User: An arginine followed by a pair of glycines marks this site on the target, the CapF C-terminal domain-containing capsular polysaccharide assembling protein from Bacteroidota. The binder is a nanobody.

Target: MKITPLDSFSRDDRGYISEYTHERTGQHLIVFSKAGAVRGGHYHKGLSPSKDPEITILLSGTCTFTWRLAGELDSQSAQVVAPARVEVPPGVWHALYADTDTSFIEMNSLDEHVADTFYEE

Starting nanobody: QVQLVQSGGGLVQAGGSLRLSCAASVRISSLLLMGWYRQAPGKQRELVADIYFTGNKEYADSGKGRFTISRDNAKNTVYLQMNRLKPEDTAVYYCHASRDDYIYPDAWGQGTQVTVSS

Modelled complex:
Amino acid sequence: MKITPLDSFSRDDRGYISEYTHERTGQHLIVFSKAGAVRGGHYHKGLSPSKDPEITILLSGTCTFTWRLAGELDSQSAQVVAPARVEVPPGVWHALYADTDTSFIEMNSLDEHVADTFYEE
Amino acid sequence: QVQLVQSGGGLVQAGGSLRLSCAASVRISSLLLMGWYRQAPGKQRELVADIYFTGNKEYADSGKGRFTISRDNAKNTVYLQMNRLKPEDTAVYYCHASRDDYIYPDAWGQGTQVTVSS
Repeated sequence: MKITPLDSFSRDDRGYISEYTHERTGQHLIVFSKAGAVRGGHYHKGLSPSKDPEITILLSGTCTFTWRLAGELDSQSAQVVAPARVEVPPGVWHALYADTDTSFIEMNSLDEHVADTFYEE
Repeated sequence: QVQLVQSGGGLVQAGGSLRLSCAASVRISSLLLMGWYRQAPGKQRELVADIYFTGNKEYADSGKGRFTISRDNAKNTVYLQMNRLKPEDTAVYYCHASRDDYIYPDAWGQGTQVTVSS
């Protein structure tokens, strides 16, 4: 799992402006989560190209990602502060806790997500 | 689907203790949260306690200081320890779990009666 802060070329009292790489065409998910919300709790197998890796752009807020290889017991956690890019490889179980209100884009359609979502036994 | 099987409950005198158990059909470390609700006759179902995948716990005011939620990942089981029970705690207690809010609704246990007598 790779977390990359996005450099802001503009940051002031109004907020920030940052760029992210547009790598995928088609539909993307826009997800808003209130502080305290939990999401994920799954992994992907890379059956959809958009899940090898899954790419998430955290637009606003702060969240805590927890991840592990699917089937393993040991987890890692990191706090992610917007703006940031998060890459999740296939076979990685992951979950998100919203520390604040958060918004993110996930570079896949809902159909692609549902078709390539799996749970630990 | 996640299946939840509850055990524990029953009749107890005021001031007594009970421990409710809820076994999941999947590893509970893979769930976003598990917890307990209760419903007394003629009242709405209300939260009692939750435990999140982070290990963080949340308690409703009615049981705070008397109730403890815990989990045993090896047994795929979540517990509610209820101490210093009051007649007001009489209700049907339901285990619940959330796996993924995109695809699945929350799972619910069958319910267990807790009756606290004076």

How do the two meet?

Advisor: That arginine is the target's R39, and it faces the nanobody's CDR3. CDR2 lies against the target's strands around V38 and Y97, while CDR1 reaches R68 and the tail at E120. Numbering is sequential along each chain, without an antibody scheme. All structures and binding effects here are computed, and only experiments could confirm them.

User: What does the mutation D100L do in the nanobody's CDR3?

Advisor: Predicted affinity decreases, so the starting design stays. The aspartate hydrogen bonds to the target's H42 and Y119 and rests against the Y119 ring. The variant cannot be placed reliably, but leucine has no side-chain group for those bonds, which is a likely cause.

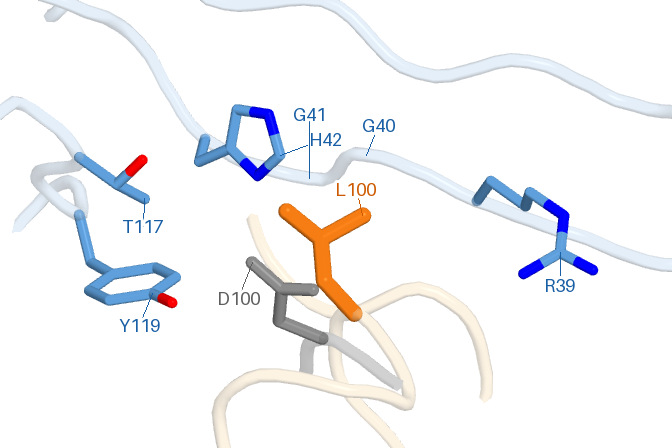
D100L laid onto the earlier design's pose near the target's H42 and Y119, with the old side chain gray, the new one orange and target residues blue. In every panel, a dashed line is a polar contact in that particular model; the discussion ignores those that don't recur across predictions.

User: And D101Y, next door?

Advisor: It is a poorer predicted binder and is dropped. The nanobody's D101 forms a salt bridge with the target's R39. Tyrosine is bulkier and neutral, so it cannot supply that charge pairing, though the model leaves its actual position uncertain.

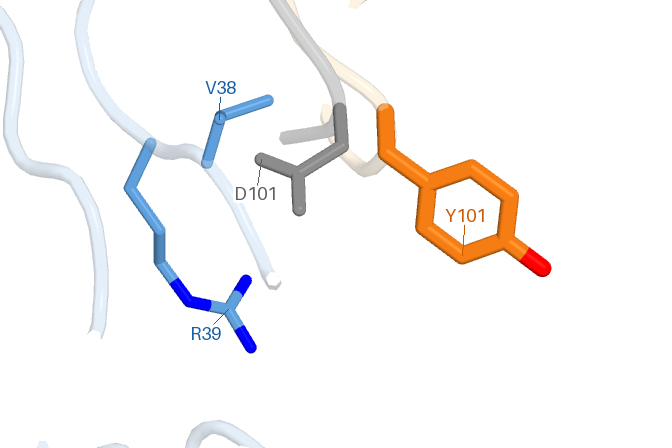
D101Y beside the target's V38 and R39.

User: How does F53L fare in CDR2?

Advisor: It is predicted to bind more weakly, and phenylalanine stays. The ring lies across the target's V38, T66, A95, L96 and Y97, a mostly nonpolar patch. No dependable pose emerges with leucine, which is also hydrophobic but probably covers this surface less well than a broad, flat ring.

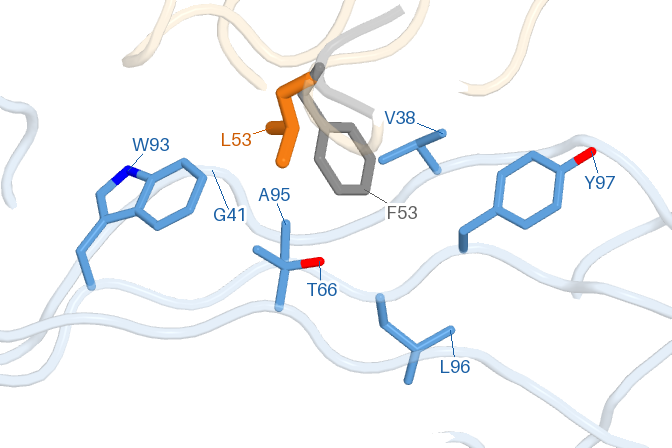
F53L with the target's V38, T66, A95, L96 and Y97.

User: What about Y102R in CDR3?

Advisor: Predicted affinity increases, making this the best design so far. Tyrosine simply lay against the target's H113. Arginine keeps that contact and adds a salt bridge to the target's E106, while the nanobody's D101 gains a hydrogen bond to the backbone of the target's G40. Either new interaction could contribute.

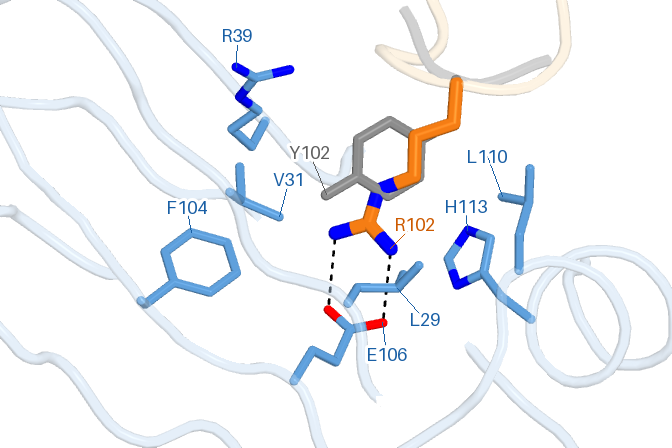
Y102R near the target's E106 and H113.

User: With R102 in place, what does F53L do?

Advisor: This time the variant is predicted to bind much more weakly, and it is set aside. Its placement is again unreliable. The change in CDR3 does not appear to make up for removing the ring from the target's patch between V38 and Y97.

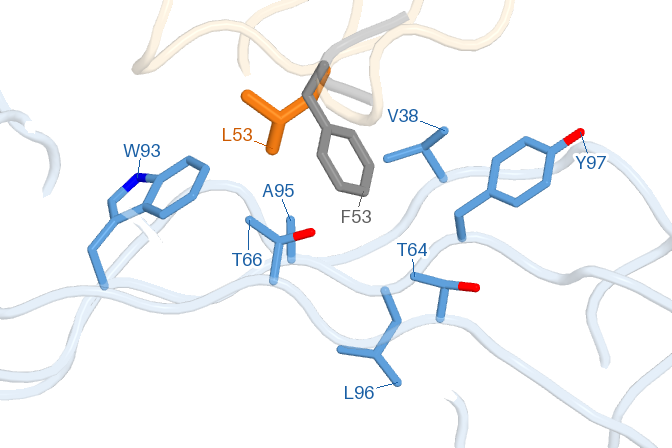
F53L among the target's V38, T66, A95, L96 and Y97.

User: How does R27H in CDR1 compare with the best design so far?

Advisor: It is a poorer predicted binder, so arginine remains. The nanobody's R27 makes a salt bridge with the target's E120, despite sitting near the like charge of the target's R68. Histidine is shorter and mostly uncharged, so it would struggle to replace that bridge, although its pose is too uncertain to say.

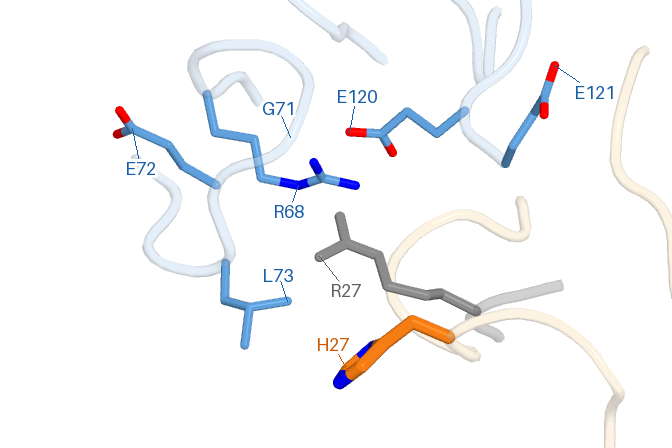
R27H near the target's R68, E120 and E121.

User: What happens with D101M?

Advisor: Predicted affinity decreases sharply, and the mutation is not kept. By now the aspartate lies along the target's R39, pairs with its charge and hydrogen bonds to the G40 backbone. Methionine gives no trustworthy pose. It is flexible where tyrosine is rigid, yet both lose ground, which points toward the missing carboxylate.

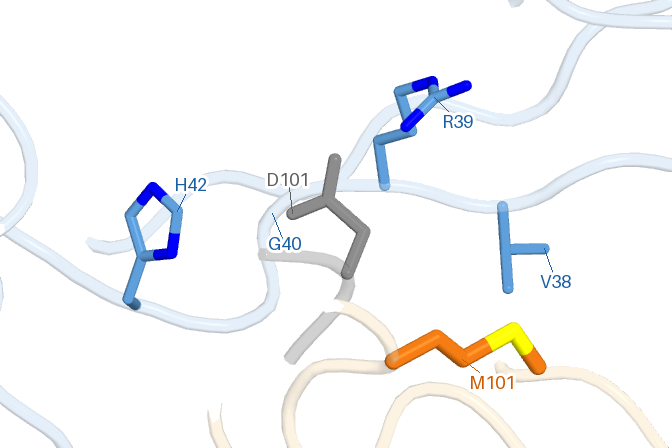
D101M beside the target's R39 and G40.

User: And T54N, in CDR2?

Advisor: This is a better predicted binder and becomes the best design so far. Threonine sat against the target's Y97, whereas the more polar asparagine only grazes it. Elsewhere, the nanobody's R102 comes close to the target's K51, a like charge. These contacts do not explain the gain.

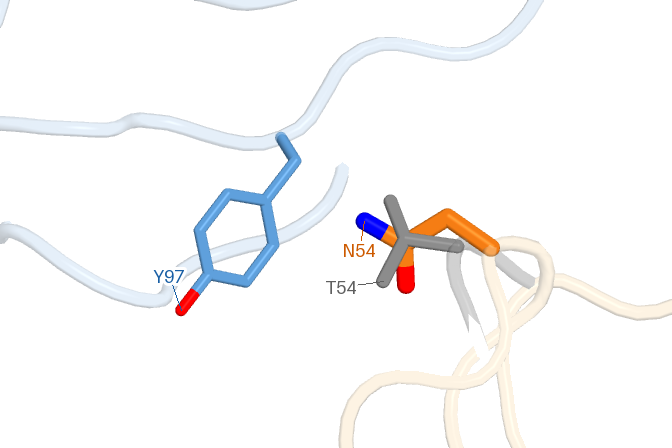
T54N next to the target's Y97.

User: What does R27S do on that background?

Advisor: It is predicted to bind far more weakly, so R27 stays. Arginine bridged to the target's E120 and hydrogen bonded to the E121 backbone, while serine merely brushes E121. The nanobody's R102 also moves away from the target's K51, but easing like-charge encounters is evidently not enough. Together with histidine, this suggests the acidic tail favors a long, positive side chain.

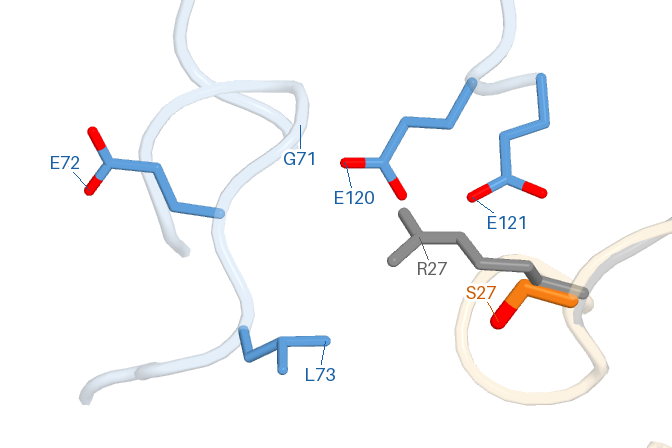
R27S near the target's E120 and E121.

User: How about S30T in CDR1?

Advisor: Predicted affinity decreases by a large margin, and serine is retained. The nanobody's S30 sits against the target's E120. Threonine keeps the hydroxyl and adds just a methyl group, yet the complex can no longer be modelled with confidence. Space may be tight here, although no clash is actually shown.

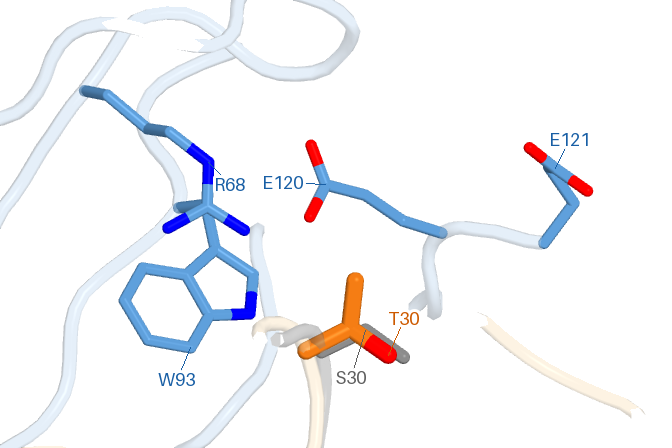
S30T with the target's R68, W93, E120 and E121.

User: What is the outcome of D100G?

Advisor: It is a much poorer predicted binder and goes no further. Glycine has no side chain to bond with the target's H42 and Y119, and it may loosen CDR3 as well. The pose is unresolved, but with leucine also faring badly, aspartate's polar contacts look like the common loss.

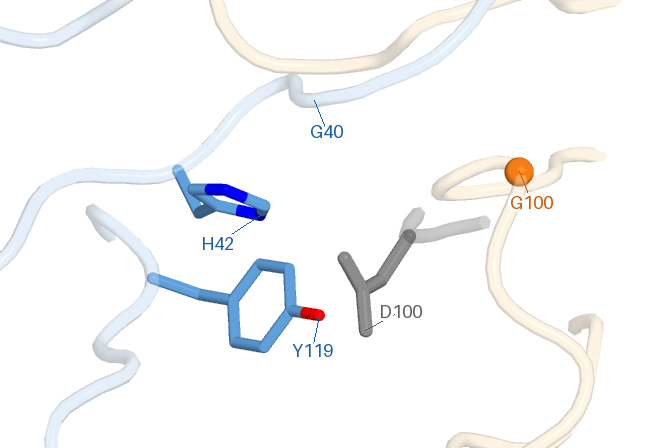
D100G near the target's G40, H42 and Y119.

User: And Y52L in CDR2?

Advisor: The variant is predicted to bind more tightly, so L52 joins R102 and N54 in the best design so far. Tyrosine was touching the target's V38 and Y97, and leucine touches the same residues. A smaller nonpolar side chain may fit there more comfortably, but the unchanged contacts leave the reason open.

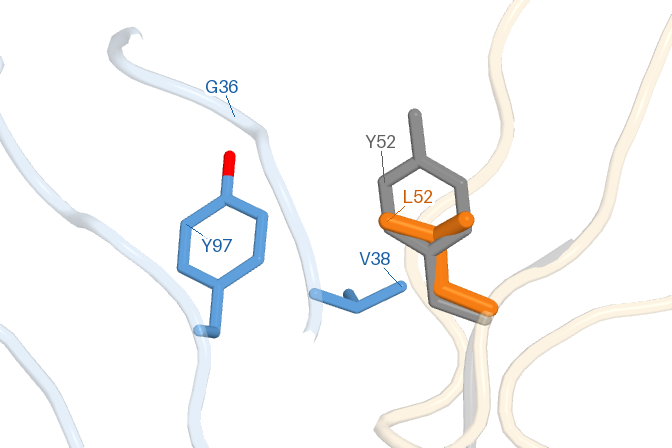
Y52L against the target's V38 and Y97.

User: What does S29L do in CDR1?

Advisor: Predicted affinity is about the same, and the mutation is not adopted. The nanobody's residue 29 hydrogen bonds to the target's R68 through its backbone, which leucine does just as serine did. The larger side chain finds no additional partner.

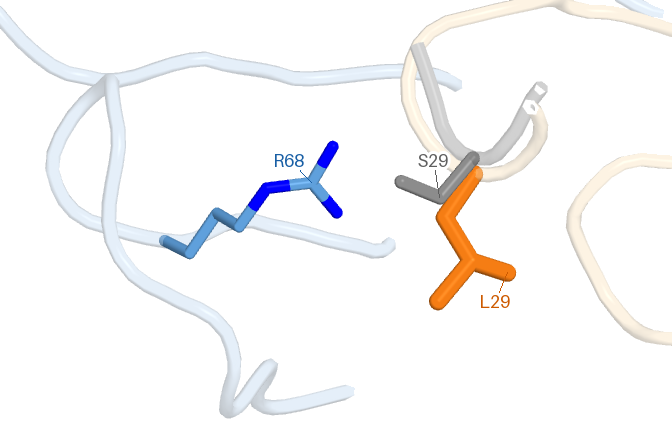
S29L beside the target's R68.

User: What about R102D, which reverses a charge?

Advisor: Predicted binding is essentially unchanged, and arginine stays. Aspartate gives up the salt bridge to the target's E106 and the packing against H113, but still hydrogen bonds to H113 and avoids the repulsion from K51. The nanobody's D100 also loses its bond to the target's H42. Gains and losses may cancel, so the E106 bridge looks dispensable, and polar contact with H113 is what the two residues share.

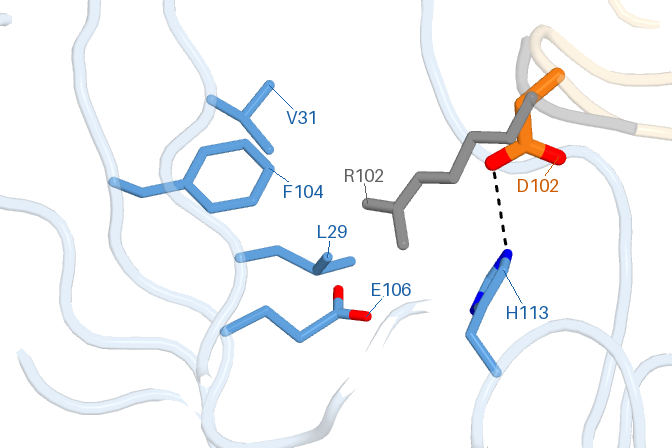
R102D near the target's E106 and H113.

User: And S29Q?

Advisor: It is a comparable predicted binder, so serine remains. The backbone bond to the target's R68 persists, while the nanobody's R102 shifts away from the target's K51. Serine, leucine and glutamine behave alike, as one would expect when the main chain makes the contact.

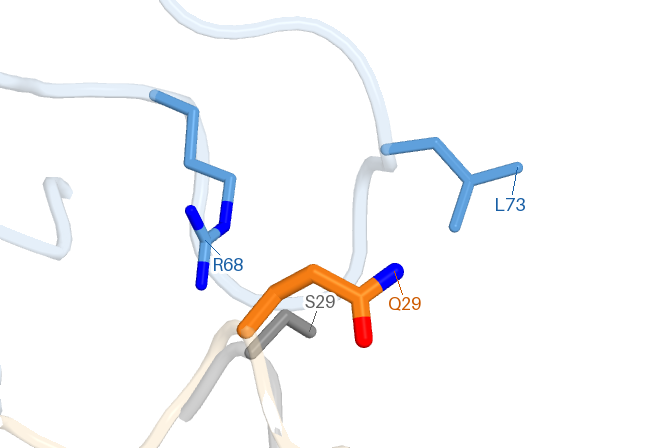
S29Q with the target's R68 and L73.

User: How does Y104D in CDR3 fare?

Advisor: Predicted affinity increases, and this is now the best design so far. Tyrosine leaned on the target's Y119, which aspartate hardly reaches. Meanwhile the nanobody's S30 gains a hydrogen bond to the target's E120, and its R99 loses one to the E120 backbone. The benefit may come indirectly, from this rearrangement around the tail.

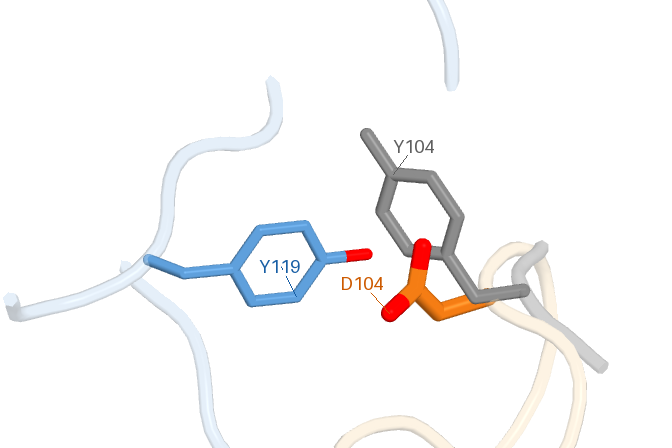
Y104D beside the target's Y119.

User: What does S30H do from there?

Advisor: It is predicted to bind more weakly and is left behind. Serine's hydrogen bond to the target's E120 gives way to histidine packing on E120 and bonding to the E121 backbone. The nanobody's R27 moves off the target's R68 and loses its salt bridge to E120. As with threonine, extra bulk seems unwelcome, here perhaps because it displaces that arginine.

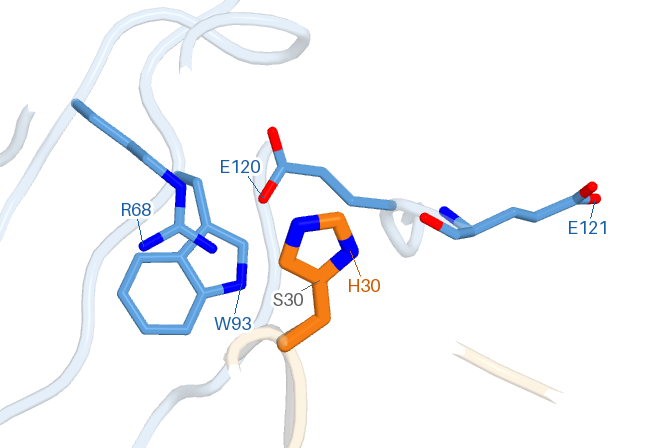
S30H near the target's R68, E120 and E121.

User: And D101S?

Advisor: Predicted affinity decreases steeply, so aspartate stays. Serine scarcely contacts the target's R39, and both the salt bridge and the G40 backbone bond disappear. The changes spread: the nanobody's D100 swaps its hydrogen bond with the target's Y119 for one with H113, and S30 loses its bond to the target's E120. The nanobody's R102 leaves the target's K51 and settles against L29 and L110. Aspartate at 101 may therefore help position the whole loop.

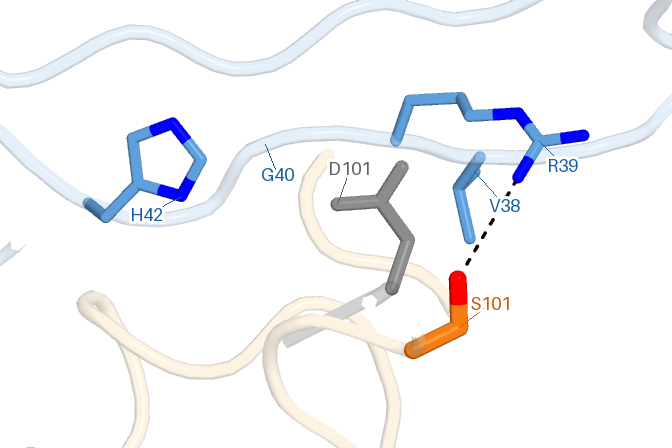
D101S with the target's R39, G40 and H42.

User: Which design comes out best overall?

Advisor: The one carrying Y52L, T54N, Y102R and Y104D. It is predicted to bind far more tightly than the starting nanobody, and its interface is modelled with confidence.

Final nanobody: QVQLVQSGGGLVQAGGSLRLSCAASVRISSLLLMGWYRQAPGKQRELVADILFNGNKEYADSGKGRFTISRDNAKNTVYLQMNRLKPEDTAVYYCHASRDDRIDPDAWGQGTQVTVSS

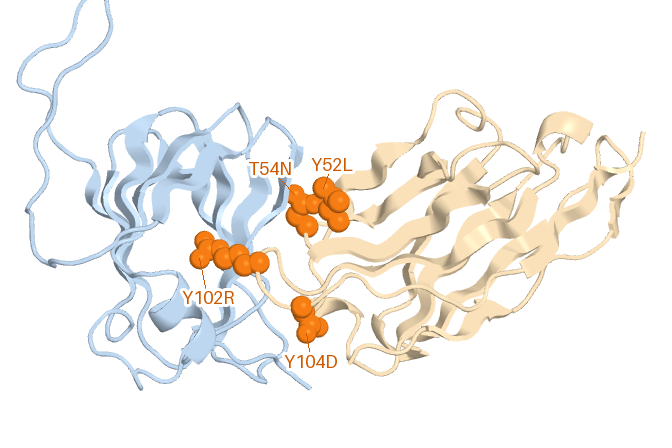
The whole final complex, with the target pale blue, the binder pale orange and side chains that differ from the start as orange spheres.

User: So what does this target want from a binder?

Advisor: The predictions favor aspartates at the nanobody's positions 100 and 101, the first bonding to the target's H42 and Y119, the second to its R39 and G40. They also favor phenylalanine at 53 over the target's nonpolar patch, with arginine at 27 and a small serine at 30 to engage the target's E120.

Around that core, the modelled preference is for leucine at 52, asparagine at 54 and aspartate at 104, though contacts explain these less well. Position 102 accepts arginine or aspartate bonding to the target's H113, and 29 tolerates varied side chains. The nanobody's L32 and I103 add packing and its N56 bonds to the target's Y97, but none of them was varied. On these predictions, avoid neutral replacements at 100 and 101, trading the ring at 53 for leucine, shortening and neutralizing 27, or adding bulk at 30.